The target is small ribosomal subunit protein uS11c.

Target sequence: MAKPILRIGSRKNTRSGSRKNVRRIPKGVIHVQASFNNTIVTVTDVRGRVISWSSAGTCGFRGTRRGTPFAAQTAAGNAIRAVVDQGMQRAEVRIKGPGLGRDAALRAIRRSGILLSFVRDVTPMPHNGCRPPKKRRV

Starting nanobody, numbered sequentially along the chain: EVQLVESGGGLVQAGGSLRLSCAASGSTFSNNLVGWYRQAPGKQRVVVASIIFNGSTKYSNSVKGRFTISRDNAKNTVYLQMNSLKPEDTAVYYCWLLDADVNGYWGQGTQVTVSS

Computed backbone of the complex, before any changes:
């Protein structure tokens, strides 16, 4: 720090400003859903409320480029930037799906500075009689 | 079981307006990510707008300033107000919801056709 002193950013938004800014969310869950033609990155708090999300499509990729590793990296970076700005320090990562973007998204998440407690693959196991979460497929 | 039912589609002239509705049963919108996608003929389904639990919204660049997403928690319904419609907005519009476990649900879609 070049200057020793300044009271910076210390003024809480007096709260009287009628704007309740987004609260700090120090811990959460980062979900990566990597299909063959898209990657969606969703960040939730520990209660499952979505606080940020991005996808290859929301980043402007179209057609087959939505399934690329670069699109996934971009989607992860965009979703995570918002939560880093909100003070997220720790996260669990849950990855679903076989798409090409899963490793690229994970690499972007690892570079974010958020401490990852663990990374889980929660892809449904479709082999033989263990159907994917059938419930809502169609 | 979560079900989403879209309504409000139809034929409208360019420059006109239309309001889509999506009613949910089996889940609530207030704590979830909810949004609208559209699929033009021969194209892939793409995002149009989204809203999260705290009311924050996002829009694709092609609809910013013309479309507004909103929700009515008492009716468990999300809306897409579409103004200044263009022929390029012609598509099937789908309501989409992610629940707390990030399971995704789609409605059946409603056709919007904008004639020049």
């Amino acid at each position: 720090m070049a200057k020793p002193i300044l009271r910076i950013g210390s003024r809480k938004n007096t709260r009287s400003g009628s704007r309740k800014n987004v609260r700090r969310i120090p811990k959460g869950v980062i979900h990566v859903q990597a299909s063959f033609n898209n990657t969606i990155v969703t960040v939730t708090d520990v209660r499952g409320r979505v606080i940020s999300w991005s996808s290859a499509g929301t980043c402007g990729f179209r057609g087959t480029r939505r399934g690329t590793p670069f699109a996934a990296q971009t989607a992860a970076g965009n979703a995570i930037r918002a939560v880093v700005d909100q003070g997220m320090q720790r996260a669990e990562v849950r990855i679903k799906g076989p798409g090409l973007g899963r490793d690229a998204a994970l690499r972007a998440i690892r570079r974010s500075g958020i401490l990852l407690s663990f990374v889980r693959d929660v892809t449904p196991m479709p082999h033989n009689g263990c159907r994917p979460p059938k419930k809502r497929r169609v | 079981e979560v079900q989403l039912v879209e309504s409000g589609g139809g034929l409208v002239q360019a420059g006109g307006s239309l309001r889509l509705s999506c009613a949910a049963s089996g889940s609530t919108f207030s704590n979830n990510l909810v949004g609208w996608y559209r699929q033009a003929p021969g194209k892939q389904r793409v995002v149009v707008a989204s809203i999260i639990f705290n009311g924050s919204t996002k829009y694709s660049n092609s609809v910013k300033g013309r479309f507004t997403i909103s929700r009515d928690n008492a009716k468990n319904t999300v809306y897409l107000q579409m103004n200044s419609l263009k022929p390029e907005d012609t598509a099937v519009y789908y309501c989409w919801l992610l629940d707390a476990d990030v399971n995704g649900y789609w409605g059946q879609g409603t056709q919007v056709t904008v004639s020049s």

All structures and binding changes here are predictions from a computational model, not measurements.

## Design 1: position 33

The first edit changes the binder's leucine 33 to arginine, and the result ranks far worse than the start. Leu33, in CDR1, lies against the target's Val50 and Trp53, whereas the arginine variant has no reliable modelled pose. A long, charged side chain probably fits poorly against this nonpolar patch. The starting design remains the current lead.

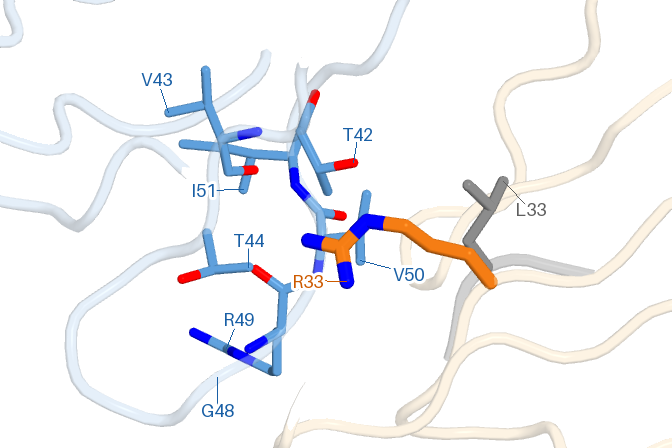
Leucine 33 to arginine, overlaid on the earlier pose near target Thr42, Arg49 and Val50, with the old side chain gray, the new one orange and target residues blue. The close-ups each come from a single predicted structure, whose polar contacts are dashed; the discussion ignores those that don't recur across predictions.

## Design 2: position 33

Changing leucine 33 to valine gives a far better predicted binder. Valine still touches target Val50 and Trp53, but the nanobody shifts. Binder Asn31 gains a backbone-to-backbone hydrogen bond with target Val50, Leu98 reaches target Trp53, and the Ala100 backbone bonds to target His31. In exchange, Lys58 loses its bond to the target's Trp53 backbone and Ala100 leaves target Gly48. The shorter side chain plausibly lets the loops settle more snugly, and this design becomes the current lead.

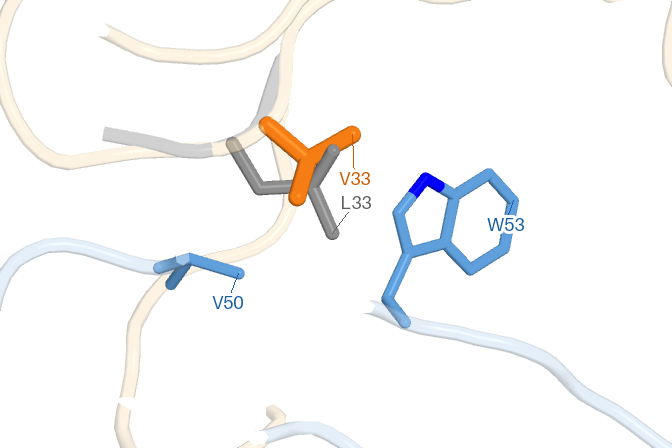
Leucine 33 to valine, beside target Val50 and Trp53.

## Design 3: positions 53, 98 and 101

This design combines phenylalanine 53 to tyrosine, leucine 98 to glutamate and aspartate 101 to serine. It is far inferior by the score, and its placement on the target is uncertain. In the current lead, Phe53 in CDR2 rests on target Arg49 and Ile51. In CDR3, Leu98 covers target Ile40, Thr42 and Trp53, and the Asp101 backbone bonds to target Lys96. Burying a charge at position 98 is a likely cost, though the edits cannot be separated.

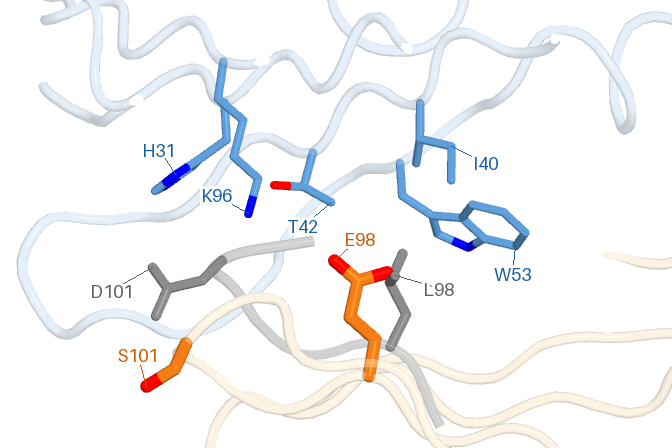
Leucine 98 to glutamate and aspartate 101 to serine, overlaid on the earlier pose near target Ile40, Trp53 and Lys96.

## Design 4: positions 33, 52 and 98

With valine 33 to tyrosine, isoleucine 52 to leucine and leucine 98 to methionine, the nanobody ranks far worse. No dependable pose emerges. All three original residues make nonpolar contacts, with Ile52 leaning on target Ile51. The replacements are largely nonpolar too, so shape may be the difficulty, particularly a ring where the small valine meets target Val50 and Trp53.

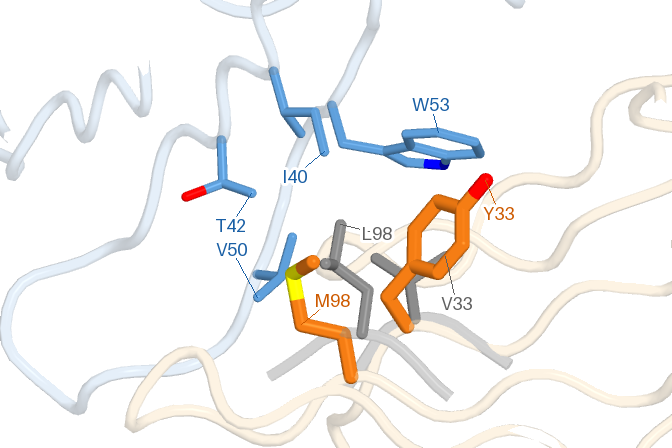
Valine 33 to tyrosine and leucine 98 to methionine, overlaid on the earlier pose near target Ile40, Val50 and Trp53.

## Design 5: positions 53, 102 and 104

Phenylalanine 53 to tyrosine, valine 102 to serine and glycine 104 to glutamate together make a better predicted binder. Tyr53 keeps the ring's contacts with target Arg49 and Ile51. Val102 only packed against target His31, Gln33 and Ile40; serine still touches the latter two and hydrogen bonds to target Thr42 and the His31 backbone. Glu104 reaches target Ile40, where glycine had no lasting contact, and binder Asn31 picks up target Gly48. The new bonds may help, but credit belongs to the set, and all three edits enter the current lead.

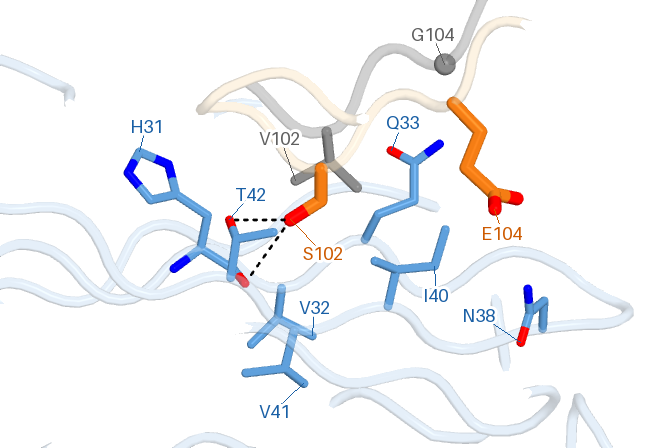
Valine 102 to serine and glycine 104 to glutamate, with target His31, Gln33, Ile40 and Thr42.

## Design 6: positions 32, 53 and 102

Next come asparagine 32 to leucine, tyrosine 53 to arginine and serine 102 to leucine, a combination far inferior by the score. The pose moves. Leu32 reaches target His31 and Thr42, while Leu102 gives up serine's hydrogen bonds and turns toward target Arg94, Ile95 and Lys96. Arg53 finds no stable partner, perhaps repelled by target Arg49. Binder Ser50 and Lys58 gain bonds to target Trp53, but these apparently cannot offset the losses, which include Asn31's backbone bond with target Val50.

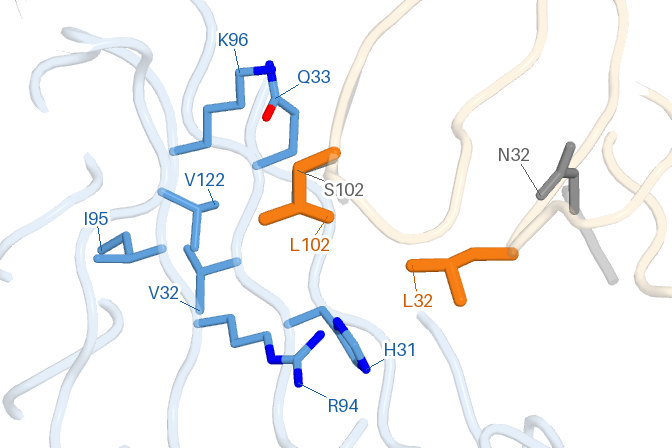
Serine 102 to leucine and asparagine 32 to leucine, with the old binder overlaid on the new pose near target His31, Arg94 and Lys96.

## Design 7: positions 50, 98 and 100

A far poorer predicted binder results from serine 50 to isoleucine, leucine 98 to methionine and alanine 100 to valine. The model cannot place it with confidence. In the current lead, Ser50 only grazes target Trp53, and Ala100 lies close enough for its backbone to bond to target His31 and Thr42. Branched side chains may crowd these sites, although the edit at 98 could also be responsible.

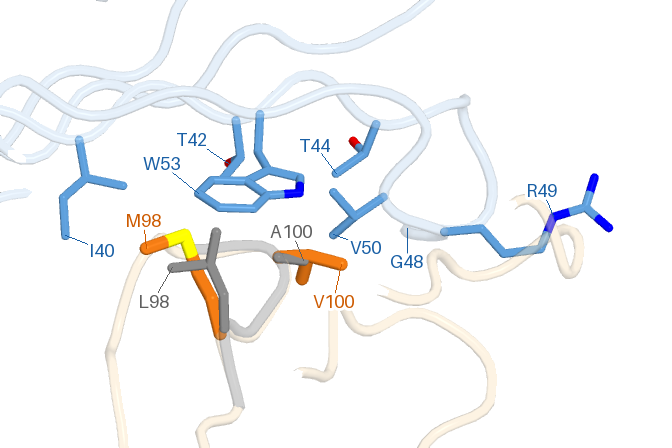
Leucine 98 to methionine and alanine 100 to valine, overlaid on the earlier pose near target Thr42, Gly48 and Trp53.

## Design 8: positions 31, 53 and 100

Here the edits are asparagine 31 to phenylalanine, tyrosine 53 to glutamate and alanine 100 to phenylalanine, and the design ranks far worse. Phe31 retains only target Arg49, losing the backbone bond with Val50. Glu53 also touches Arg49 but lets go of target Ile51. Phe100 gains target Gly48 while dropping its bond to Thr42, and binder Leu98 parts from target Thr42 and Trp53. The two new rings may prop the surfaces apart.

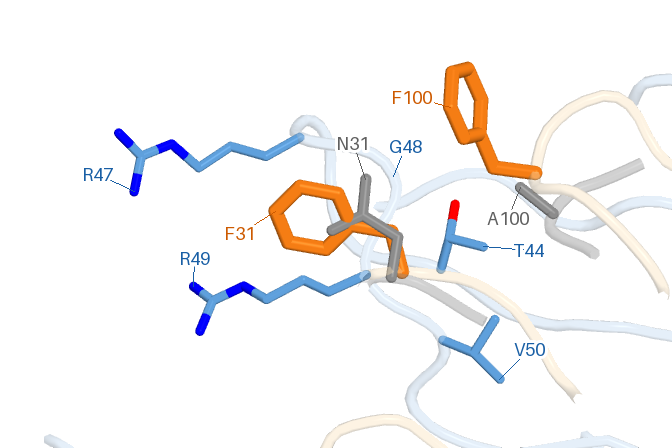
Asparagine 31 and alanine 100, each to phenylalanine, beside target Gly48, Arg49 and Val50.

## Design 9: position 98

On its own, leucine 98 to valine is far inferior by the score. Leucine spans target Ile40, Thr42 and Trp53, whereas valine merely brushes the first two and misses the tryptophan. Binder Ser102 also loses target Gln33, though Tyr53 gains target Val50. Shortening leucine helped at position 33, but here it seems to leave a nonpolar space underfilled.

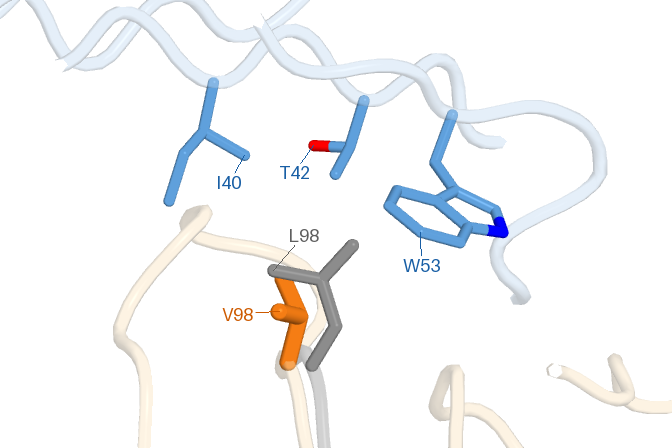
Leucine 98 to valine, facing target Ile40, Thr42 and Trp53.

## Design 10: positions 52, 96 and 101

Isoleucine 52 to threonine, tryptophan 96 to glycine and aspartate 101 to tyrosine yield a far poorer predicted binder, without a trustworthy pose. Glycine removes the large ring that rests on target Trp53, and threonine offers target Ile51 less nonpolar surface. Either loss could matter. Asp101 bonds to target Lys96 through its backbone, which tyrosine could in principle also do.

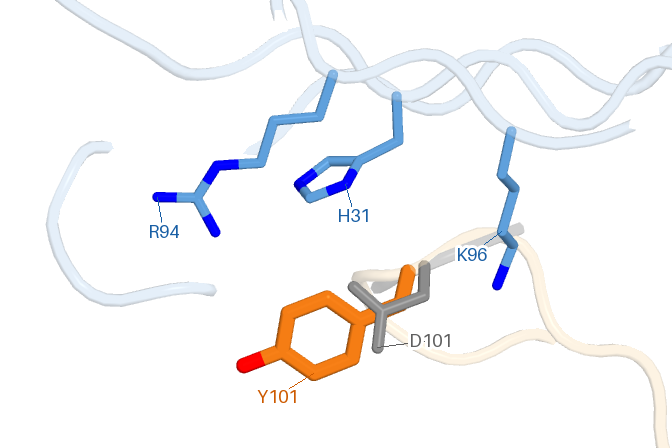
Aspartate 101 to tyrosine, near target His31, Arg94 and Lys96.

## Design 11: positions 31, 33 and 100

The design carrying asparagine 31 to tyrosine, valine 33 to tryptophan and alanine 100 to histidine ranks far worse. Its binding position is unresolved. Each edit puts a ring where a compact residue approaches the target: Asn31 at Gly48 to Val50, Val33 at Val50 and Trp53, and Ala100 at His31 and Thr42. Crowding is a reasonable inference, consistent with designs 4 and 8.

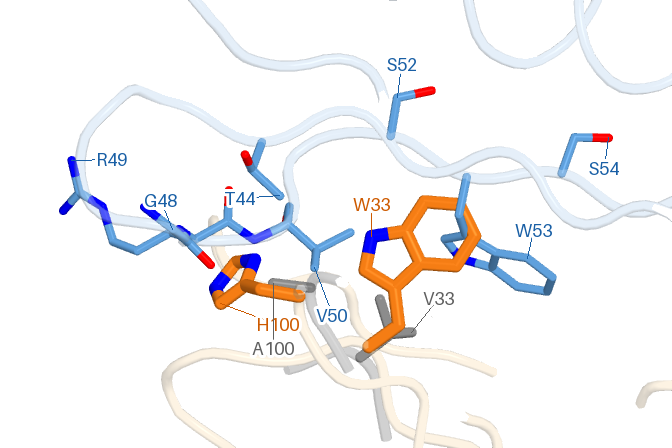
Valine 33 to tryptophan and alanine 100 to histidine, overlaid on the earlier pose near target Gly48, Val50 and Trp53.

## Design 12: position 98

The single edit leucine 98 to glutamine produces a far poorer predicted binder. Glutamine hydrogen bonds to target Thr42 but abandons leucine's packing there and on Ile40 and Trp53. Nearby, the binder's Ala100 loses its bond to target Thr42, and Ser102 its bond to the target's His31 backbone. One polar contact appears to be a poor exchange for a well-fitted nonpolar side chain.

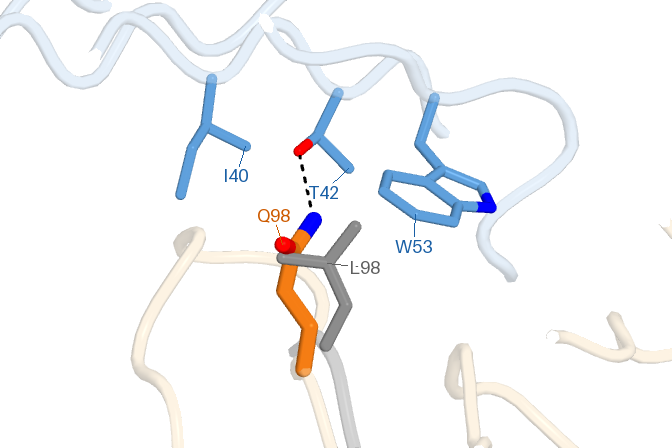
Leucine 98 to glutamine, with target Ile40, Thr42 and Trp53.

## Design 13: positions 52, 98 and 102

Taken together, isoleucine 52 to alanine, leucine 98 to isoleucine and serine 102 to valine are far inferior by the score. Ala52 and its neighbor Tyr53 both lose target Ile51. Ile98 keeps target Ile40 and Thr42 but misses Trp53, suggesting that even the position of a branch matters. Val102 packs on target His31, Gln33 and Ile40 without serine's hydrogen bonds. Any of these losses may contribute.

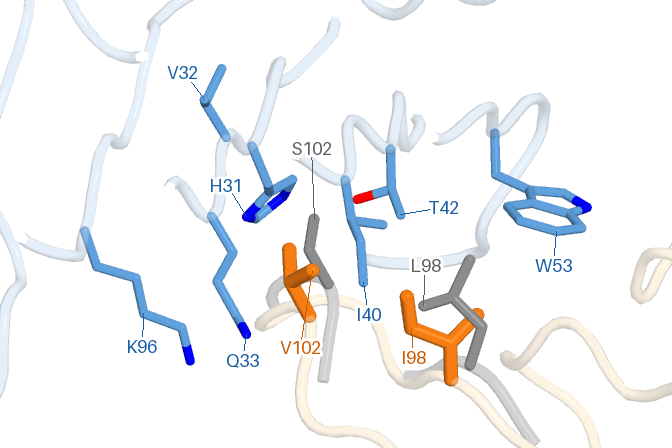
Serine 102 to valine and leucine 98 to isoleucine, near target His31, Ile40, Thr42 and Trp53.

## Design 14: positions 32, 98 and 100

After asparagine 32 to methionine, leucine 98 to tyrosine and alanine 100 to threonine, the nanobody ranks far worse. No convincing pose is found. Asn32 hardly reaches target Val50, but Leu98 and Ala100 both sit against target Thr42, and enlarging them together may overfill that region.

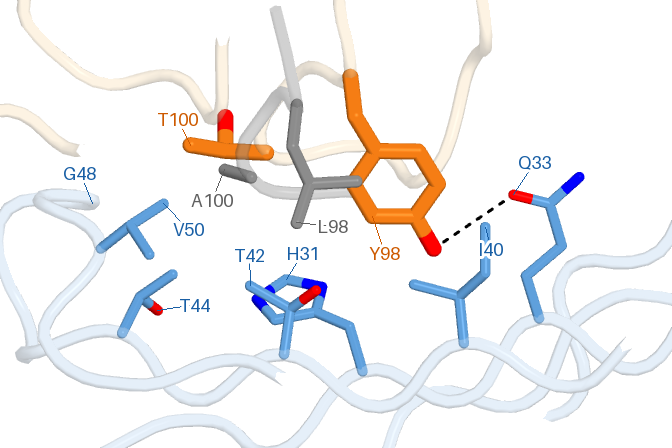
Leucine 98 to tyrosine and alanine 100 to threonine, overlaid on the earlier pose near target His31, Ile40 and Thr42.

## Design 15: positions 31, 98 and 102

Combining asparagine 31 to glutamate, leucine 98 to methionine and serine 102 to leucine gives a far poorer predicted binder. Much of the interface survives: Glu31 keeps the backbone bond with target Val50, though it leaves Gly48, and Met98 retains all of leucine's partners. Leu102, however, replaces serine's hydrogen bonds with packing, while binder Ala100 loses its bond to target Thr42 and Glu104 leaves target Ile40. Disruption around position 102 is one possible cause.

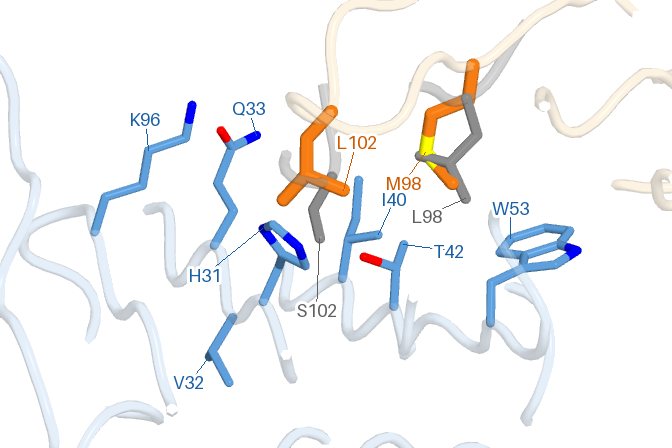
Serine 102 to leucine and leucine 98 to methionine, beside target His31, Gln33, Thr42 and Trp53.

## Design 16: positions 32, 33 and 101

With asparagine 32 to serine, valine 33 to alanine and aspartate 101 to tyrosine, the design is superior by the score. Ser32, like asparagine, only skims target Val50. Ala33 keeps Val50 but releases target Trp53, and Tyr101 preserves the backbone bond to target Lys96. Binder Ala100 gains target Gly48 and loses its bond to Thr42, while Ser102 loses target Gln33 and its bond to the His31 backbone. These contacts do not explain the improvement, and no edit is isolated. All three are carried forward.

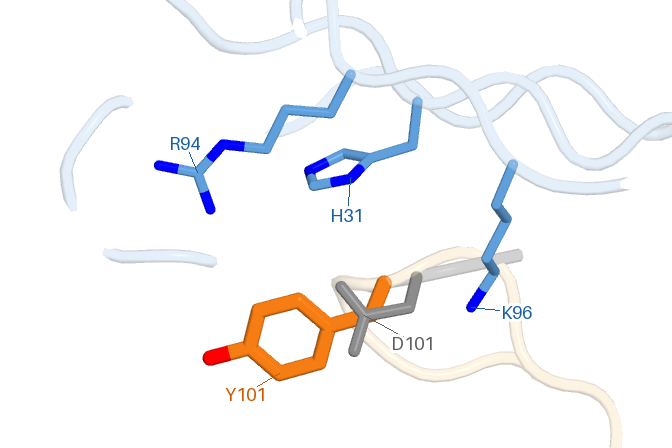
Aspartate 101 to tyrosine, alongside target His31, Arg94 and Lys96.

## The final design

Design 16 is the best overall and a far better predicted binder than the start. It carries Ser32, Ala33, Tyr53, Tyr101, Ser102 and Glu104, and its interface is modelled with confidence.

Final sequence: EVQLVESGGGLVQAGGSLRLSCAASGSTFSNSAVGWYRQAPGKQRVVVASIIYNGSTKYSNSVKGRFTISRDNAKNTVYLQMNSLKPEDTAVYYCWLLDAYSNEYWGQGTQVTVSS

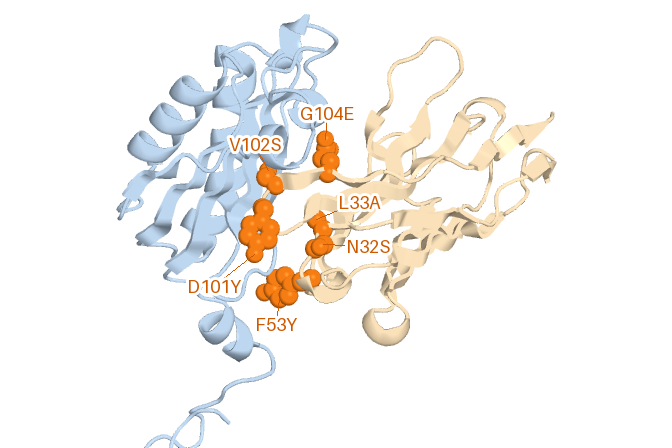
The whole final complex, with the target pale blue, the binder pale orange and side chains that differ from the start as orange spheres.

## What the target wants

The predictions favor nonpolar coverage of the target's strand residues Ile40, Thr42 and Trp53. Leucine at binder position 98 touches all three, and every design replacing it ranks far worse. Binder Trp96 and Ser50 also meet target Trp53, while Ile52 and an aromatic ring at 53 cover target Ile51. From the framework, Val47 rests on target Thr58 and Gln44 bonds to the Gly63 backbone.

Around this core, the model prefers compact residues: valine or alanine at binder position 33 against target Val50, asparagine at 31 with its backbone bonded to that same residue, and alanine at 100. Serine at 102 supplies hydrogen bonds, in the final design to target Thr42 and the Ile40 backbone. Position 101 tolerates tyrosine and joins binder Asn103 in bonding to target Lys96.

The predictions argue against a long or bulky residue at 33 and a shorter or polar one at 98. On the weaker evidence of combined edits, they also disfavor rings at 31 and 100, charge at 53, smaller residues at 52 and 96, and nonpolar replacements for Ser102.